Scientist: How can a small helical binder grip a surface where greasy side chains lie among charged ones? It has to cover the hydrocarbon without leaving a buried charge unpaired. The target here is a DUF3783 domain-containing protein from Roseburia.

Its sequence is: MAEWQIFSTSLRKEFSLMHPVLLFYNLENSKGRTLKMLCLRLKIKIRIITKEQYNQTLGALAGIDGFPLKEEAYTGDGFTDEMLVFKGFDNALLDRFLVEFKKLHLTRIGLKAVLTEHNINWDSIALHEELLAEDKKMHEN

The starting minibinder, 78 residues long, is: DDAELLRRLAERFGFDERFRNLSDESAEKILKLIKKKDREELLKLLEKIARKRGMSEEDFEELARDAFRLADFFGDDF

Structure prediction before any mutation:
Amino acid sequence: MAEWQIFSTSLRKEFSLMHPVLLFYNLENSKGRTLKMLCLRLKIKIRIITKEQYNQTLGALAGIDGFPLKEEAYTGDGFTDEMLVFKGFDNALLDRFLVEFKKLHLTRIGLKAVLTEHNINWDSIALHEELLAEDKKMHEN
Amino acid sequence: DDAELLRRLAERFGFDERFRNLSDESAEKILKLIKKKDREELLKLLEKIARKRGMSEEDFEELARDAFRLADFFGDDF
Repeated sequence: MAEWQIFSTSLRKEFSLMHPVLLFYNLENSKGRTLKMLCLRLKIKIRIITKEQYNQTLGALAGIDGFPLKEEAYTGDGFTDEMLVFKGFDNALLDRFLVEFKKLHLTRIGLKAVLTEHNINWDSIALHEELLAEDKKMHEN
Repeated sequence: DDAELLRRLAERFGFDERFRNLSDESAEKILKLIKKKDREELLKLLEKIARKRGMSEEDFEELARDAFRLADFFGDDF
């Protein structure tokens, strides 16, 4: 059977052969507009995610075949934290994005994830909870 | 613990198998240096790990690039 590490590496390569997509959460502001301009320069597809979509799978939100949209809208409280989900970034594009991000002098975006086999079926609520917990652990003394 | 956290972060970004298969001791040390943002010490540690494990130059470079991507991605600058 496939090891998570082996599968994750293969999935990352498969996604890197696809058109890159960046999912934007709670960034309808000047920071978000600046990042969207960077995406246009780097030929990254922009997907703006709204609260009503928080029940959809990440695969569906990223536009991946085989992940149908659910008819029901999310009706809970959601979250307001800024968040980014990277889909289809090969190593070179990710490195370039990080270099260009630093040049823009924007404030930090603490919640960030790459779309993987393990999270592709999660919804945004589950992802947000996981990333928030990890971000806190990365900054504990 | 920090070794488990490093493994979860590597999973999050799909890093190669070699990076994820580090010992708990090595993984803990790497994550601590990533949190401290001490790139010079991180590189020194990675060189020691590569030497101890007999890694090829190519494998060392891939390990180092993945570690620095983590440092950049979860650092205060991004």

Colleague: The site offers leucine and phenylalanine side chains, a methionine and exposed backbone groups, mixed with acids and bases. Every structure and outcome we discuss is a model's prediction, untested by experiment. Each step is compared with the reference, the best design so far, and replacements are always in the binder.

Scientist: What happens with tyrosine in place of Arg69?

Colleague: The ranking is about level, so the reference stays. Arginine forms a salt bridge with the target's Asp95. Tyrosine hydrogen-bonds to that acid and to the backbone of Asn91, and rests against Leu94. The new contacts may simply offset the lost charge pair.

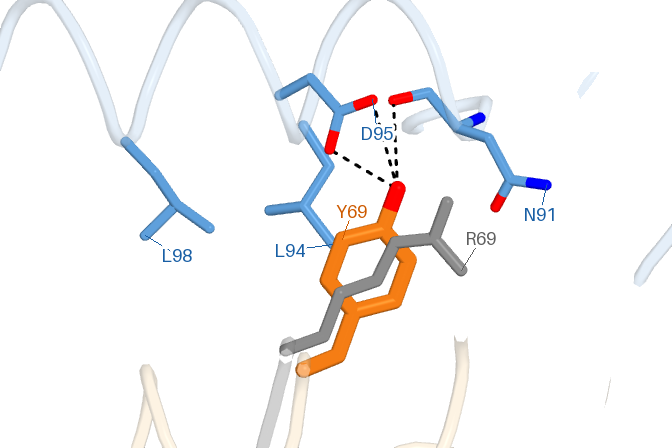
Tyrosine (orange) in place of Arg69 (gray), with the target's Asn91, Leu94, Asp95 and Leu98 in blue. Here and below, any dashes link polar atoms that lie close in one sampled model; the discussion ignores those that don't recur across predictions.

Scientist: And tryptophan in place of Glu11, with leucine in place of Arg69?

Colleague: The prediction hardly moves, and neither is kept. Tryptophan adds a hydrogen bond to the target's His118, which glutamate already touches. Leucine gives up the Asp95 salt bridge but reaches the target's Leu94. That charge pair seems dispensable, at least in this combination.

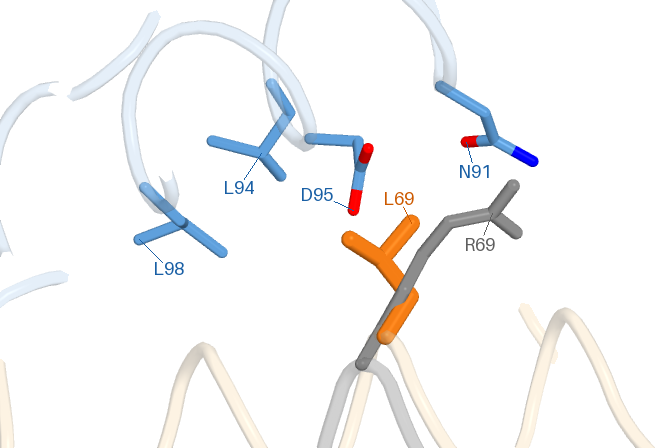
Leucine in place of Arg69, beside the target's Asn91, Leu94, Asp95 and Leu98.

Scientist: What about glutamine in place of Asp59?

Colleague: It comes out ahead in the prediction and becomes the reference. Neither residue makes lasting contact with the target. Further along the same helix, the binder's Arg69 gains a hydrogen bond to the target's Asn91, and its Phe73 a backbone bond to Arg108, so any benefit is presumably indirect.

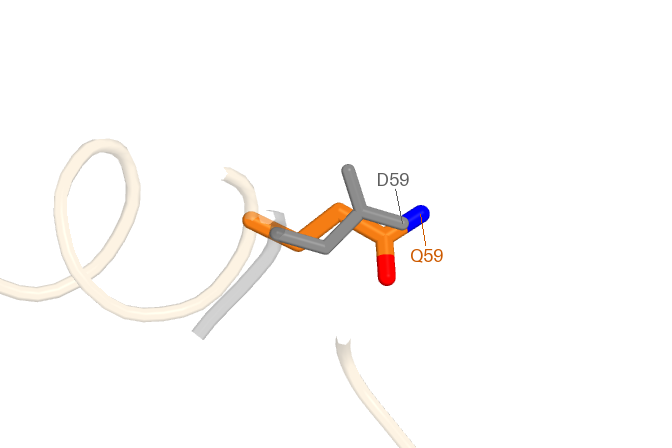
Glutamine in place of Asp59, with no target residue near enough to draw.

Scientist: Arginine in place of Lys35?

Colleague: That is predicted to improve binding, and it is carried forward. Lysine hydrogen-bonds to the backbone of the target's Lys137 and lies against Met138. Arginine keeps both interactions and also bonds to the Met138 backbone. Its broad guanidinium group probably spans neighboring carbonyls better than a single amino group can.

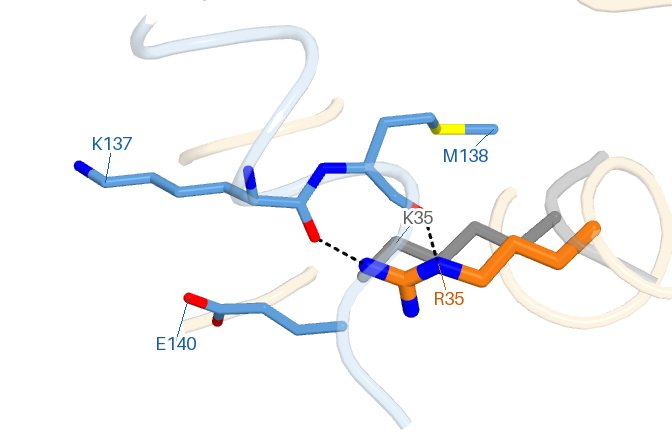
Arginine in place of Lys35, near the target's Lys137, Met138 and Glu140.

Scientist: Suppose we put arginine in place of Glu11 and tyrosine in place of Arg69.

Colleague: The pair scores above the reference, and both stay. Arg11 still touches the target's His118, though without the hydrogen bond glutamate makes in the reference. Tyr69 trades the salt bridge for a hydrogen bond to Asp95 and covers Leu98 as well as Leu94. Tyrosine alone changes little in the starting design, but the background now differs, so neither replacement can take the credit.

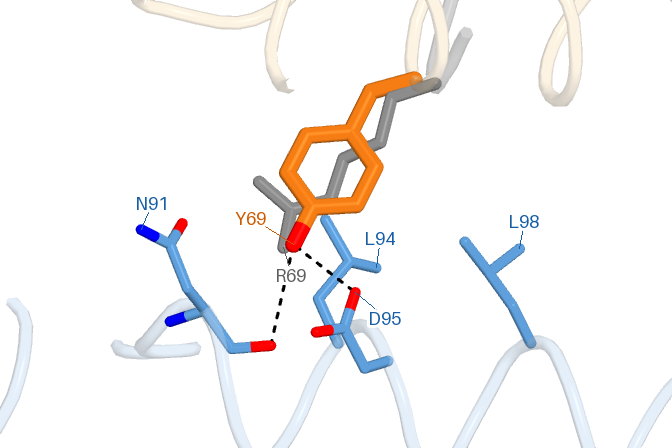
Tyrosine in place of Arg69, among the target's Asn91, Leu94, Asp95 and Leu98.

Scientist: How does tyrosine in place of the binder's Arg12 fare?

Colleague: It ranks far worse and is dropped. The arginine pairs with the target's Glu134 and Asp135, hydrogen-bonds to the backbone of Gly110 and Lys112, and lies along Ala113 and Leu131. With tyrosine, the model cannot place the binder reliably. A rigid, neutral ring is unlikely to satisfy that cluster of acids and carbonyls.

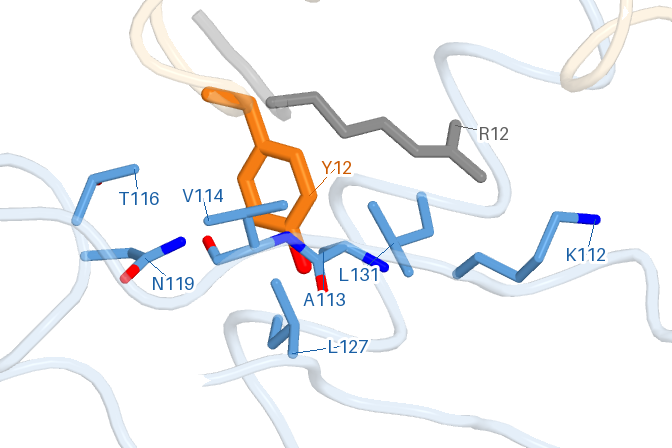
Tyrosine in place of Arg12, overlaid on the earlier design's pose, with target residues including Lys112, Ala113, Val114 and Leu131.

Scientist: Take isoleucine in place of Asp77, together with glutamate in place of Phe78.

Colleague: That comes out far behind in the prediction, so we keep the reference. Phe78 nestles among the target's Phe86, Phe97, Leu98, Phe101 and Lys112, whereas glutamate finds no stable partner. Position 77 shifts from the target's Lys102 to Arg108. Emptying a hydrophobic pocket is the likelier cause, though this step cannot separate the replacements.

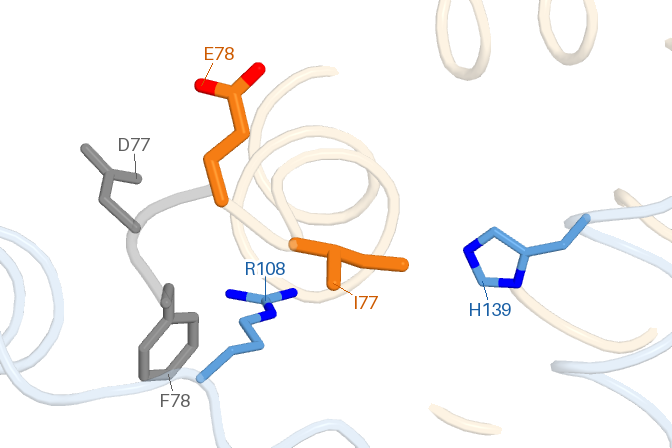
Glutamate in place of Phe78 and isoleucine in place of Asp77, with the old binder overlaid on the new pose near the target's Arg108 and His139.

Scientist: What of asparagine in place of Arg8 and threonine in place of Tyr69?

Colleague: They score far below the reference and are discarded. The binding arrangement becomes uncertain, leaving only the old contacts to reason from. Arg8 forms a salt bridge with the target's Glu130, while Tyr69 covers Leu94 and Leu98. Both new side chains are shorter and may fail to reach; either could be responsible.

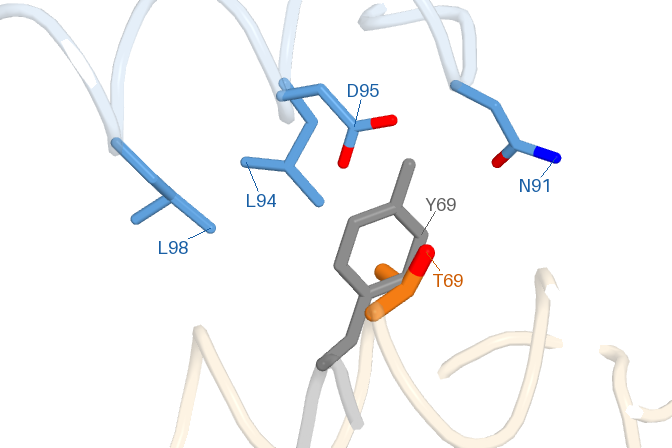
Threonine in place of Tyr69, with the target's Asn91, Leu94, Asp95 and Leu98.

Scientist: And glutamate in place of Phe73?

Colleague: It is predicted to impair binding, and the phenylalanine stays. The ring lies against the target's Leu94 and Lys112. Glutamate forms salt bridges with Arg108 and Lys112 but abandons Leu94, and the binder's Phe13 loses touch with the target's Ala113 and Val114. Charge pairs apparently cannot repay the lost nonpolar contact here.

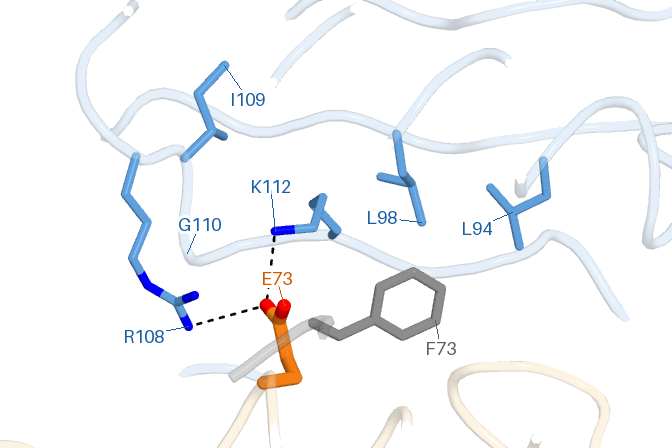
Glutamate in place of Phe73, with target residues including Leu94, Leu98, Arg108 and Lys112.

Scientist: Glutamate in place of Tyr69?

Colleague: The design ranks far worse and is set aside, with no trustworthy placement on the target. Tyrosine's contacts suggest why: a carboxylate here would face the target's Asp95 and the greasy Leu94 and Leu98. Arginine, leucine and tyrosine all appear in designs that hold their ground, and none brings a negative charge.

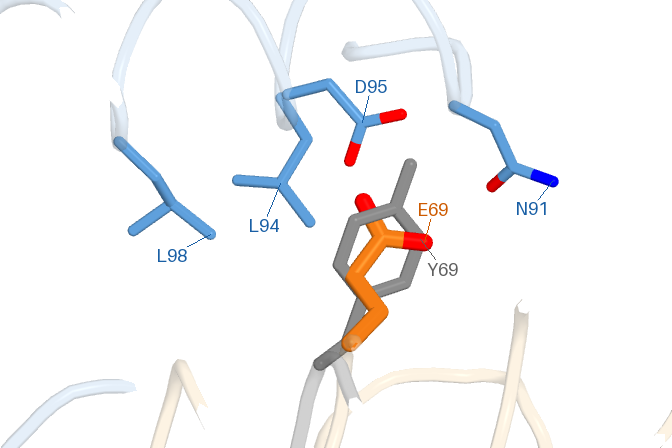
Glutamate in place of Tyr69, facing the target's Asn91, Leu94, Asp95 and Leu98.

Scientist: What follows from isoleucine in place of Arg8 and asparagine in place of Phe74?

Colleague: A large fall in predicted binding, so neither is adopted. Isoleucine still touches the target's Glu134 but cannot form the salt bridge to Glu130. Phe74 leans on the target's Met138, while asparagine only grazes it and Arg108. A charge pair and a hydrophobic contact suffer together, and their shares are unknown.

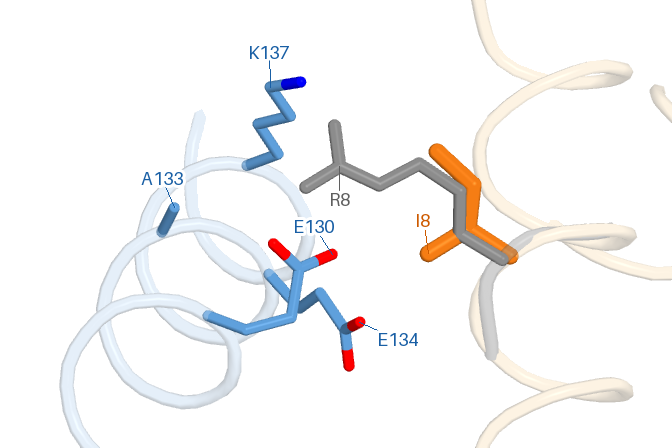
Isoleucine in place of Arg8, near the target's Glu130, Ala133, Glu134 and Lys137.

Scientist: Consider glutamate in place of Arg8, with leucine in place of Gly75.

Colleague: This scores far below the reference, which stands. Glu8 pairs with the target's Lys137 but sits near the like charges of Glu130 and Glu134. Leu75 reaches the target's Met138 and loses glycine's backbone hydrogen bond to Arg108. Repulsion, a disturbed loop or both could explain it.

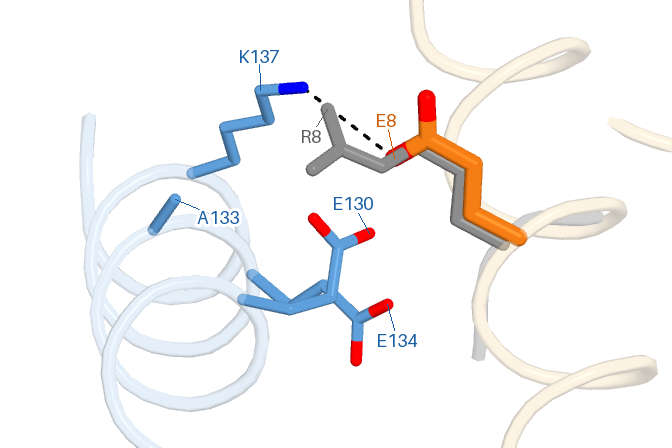
Glutamate in place of Arg8, beside the target's Glu130, Ala133, Glu134 and Lys137.

Scientist: How about glutamine in place of Arg53 and glutamate in place of Asp72?

Colleague: Together they rank better and form the new reference. Position 53 stays clear of the target either way. Glu72 keeps aspartate's salt bridge to the target's Lys102 and also touches Leu98. Its extra methylene plausibly lets it serve both neighbors, although Gln53 may contribute too.

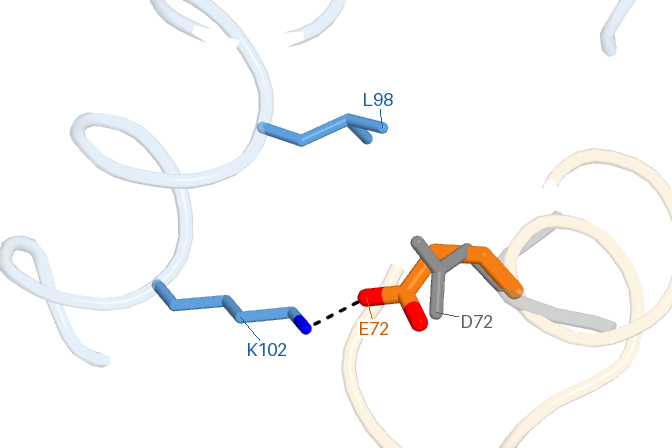
Glutamate in place of Asp72, with the target's Leu98 and Lys102.

Scientist: Glutamine in place of Phe78?

Colleague: That is predicted to impair binding severely, and it is rejected. The model no longer settles on a convincing complex. With nothing else changed, this points to the ring's importance among the target's Phe86, Phe97, Leu98 and Phe101. Even an uncharged polar side chain seems a poor substitute.

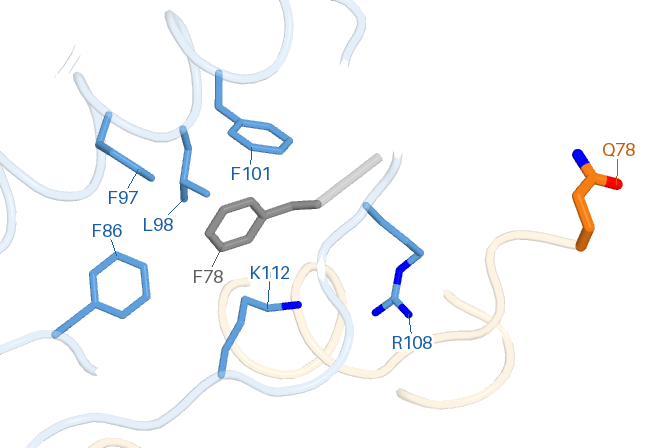
Glutamine in place of Phe78, overlaid on the earlier design's pose, with target residues including Phe86, Phe97, Leu98 and Phe101.

Scientist: What about leucine in place of Phe15 and methionine in place of Phe74?

Colleague: They come out ahead in the prediction, and both join the reference. Position 15 has no persistent target partner before or after, and Met74 meets the target's Met138 just as phenylalanine does. A flexible chain might fit more comfortably, but the contacts do not explain the gain or say which replacement supplies it.

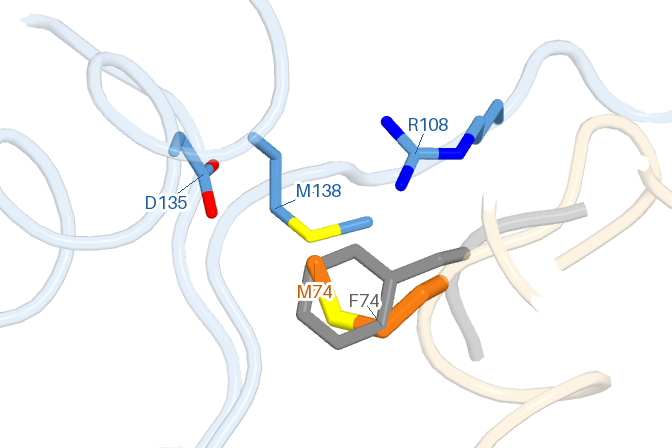
Methionine in place of Phe74, near the target's Arg108, Asp135 and Met138.

Scientist: And tyrosine in place of Phe13, plus tryptophan in place of Arg35?

Colleague: The pair ranks worse and is not retained. Tyr13 keeps phenylalanine's contact with the target's Lys112 and Ala113 but loses Val114. Trp35 touches the target's Asn141, giving up arginine's hydrogen bonds to the Lys137 and Met138 backbone. The binder's Leu31 also leaves Met138. Either replacement could be loosening the fit.

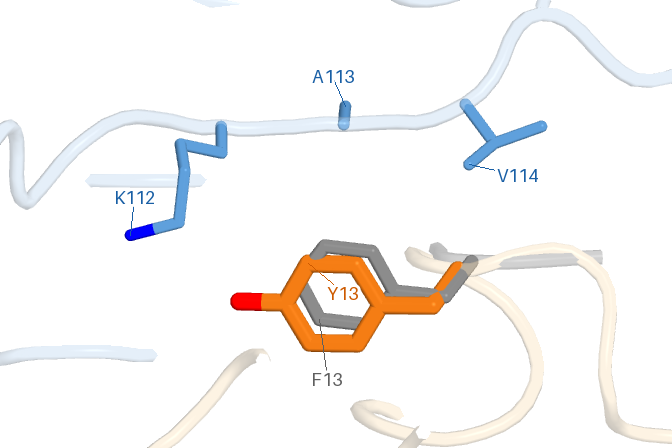
Tyrosine in place of Phe13, against the target's Lys112, Ala113 and Val114.

Scientist: Aspartate in place of Ser26?

Colleague: It scores about even with the reference, which is unchanged. Neither side chain engages the target, so the added charge probably has little to act on.

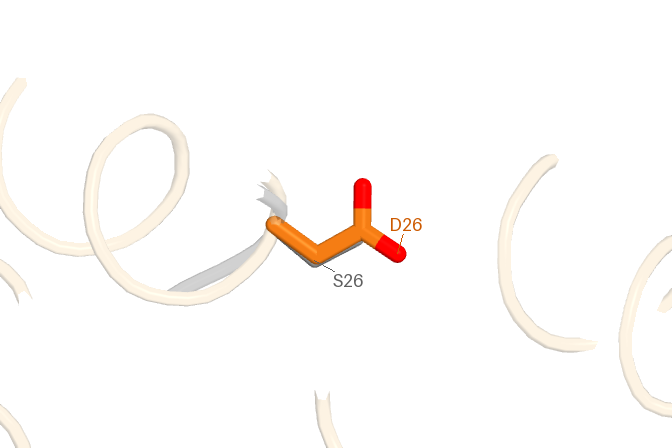
Aspartate in place of Ser26, with no target residue within drawing range.

Scientist: Alanine in place of Leu33?

Colleague: Predicted binding is essentially the same, and the leucine stays. This position also lies away from the interface, and trimming it appears to cost little.

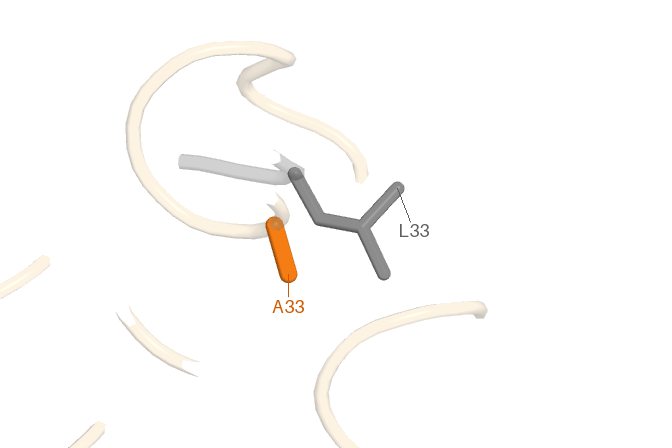
Alanine in place of Leu33, with no target residue close enough to show.

Scientist: Which design is best overall, then?

Colleague: The one carrying Arg11, Leu15, Arg35, Gln53, Gln59, Tyr69, Glu72 and Met74. It ranks far better than the start, and the model is confident of its interface.

Its sequence is: DDAELLRRLARRFGLDERFRNLSDESAEKILKLIRKKDREELLKLLEKIARKQGMSEEQFEELARDAFYLAEFMGDDF

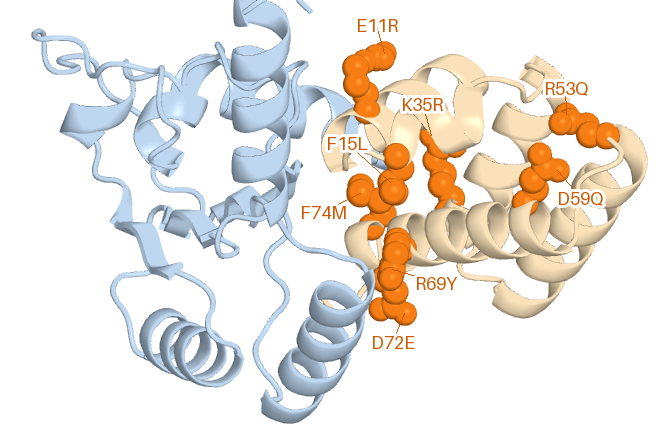
The whole final complex, with the target pale blue, the binder pale orange and side chains that differ from the start as orange spheres.

Scientist: So what does this target want from a binder?

Colleague: The predictions favor Phe78 in the target's aromatic pocket, Phe73 against its Leu94, and Arg12 reaching its Glu134, Asp135 and nearby backbone. Arginine at binder position 35 suits the backbone of the target's Lys137 and Met138. At 69 they favor a sizeable, nonacidic side chain, such as tyrosine, over the target's leucines.

Less certainly, because these change only in pairs, they favor Arg8 near the target's Glu130, Phe13 against its Val114, Glu72 between its Leu98 and Lys102, a hydrophobic residue at 74 against its Met138, and glycine at 75.

They argue against acids at binder positions 69 and 73, polar residues at 78, and tyrosine at 12. Above all, they disfavor trading a well-seated hydrophobic side chain for a charged one, even when new salt bridges appear.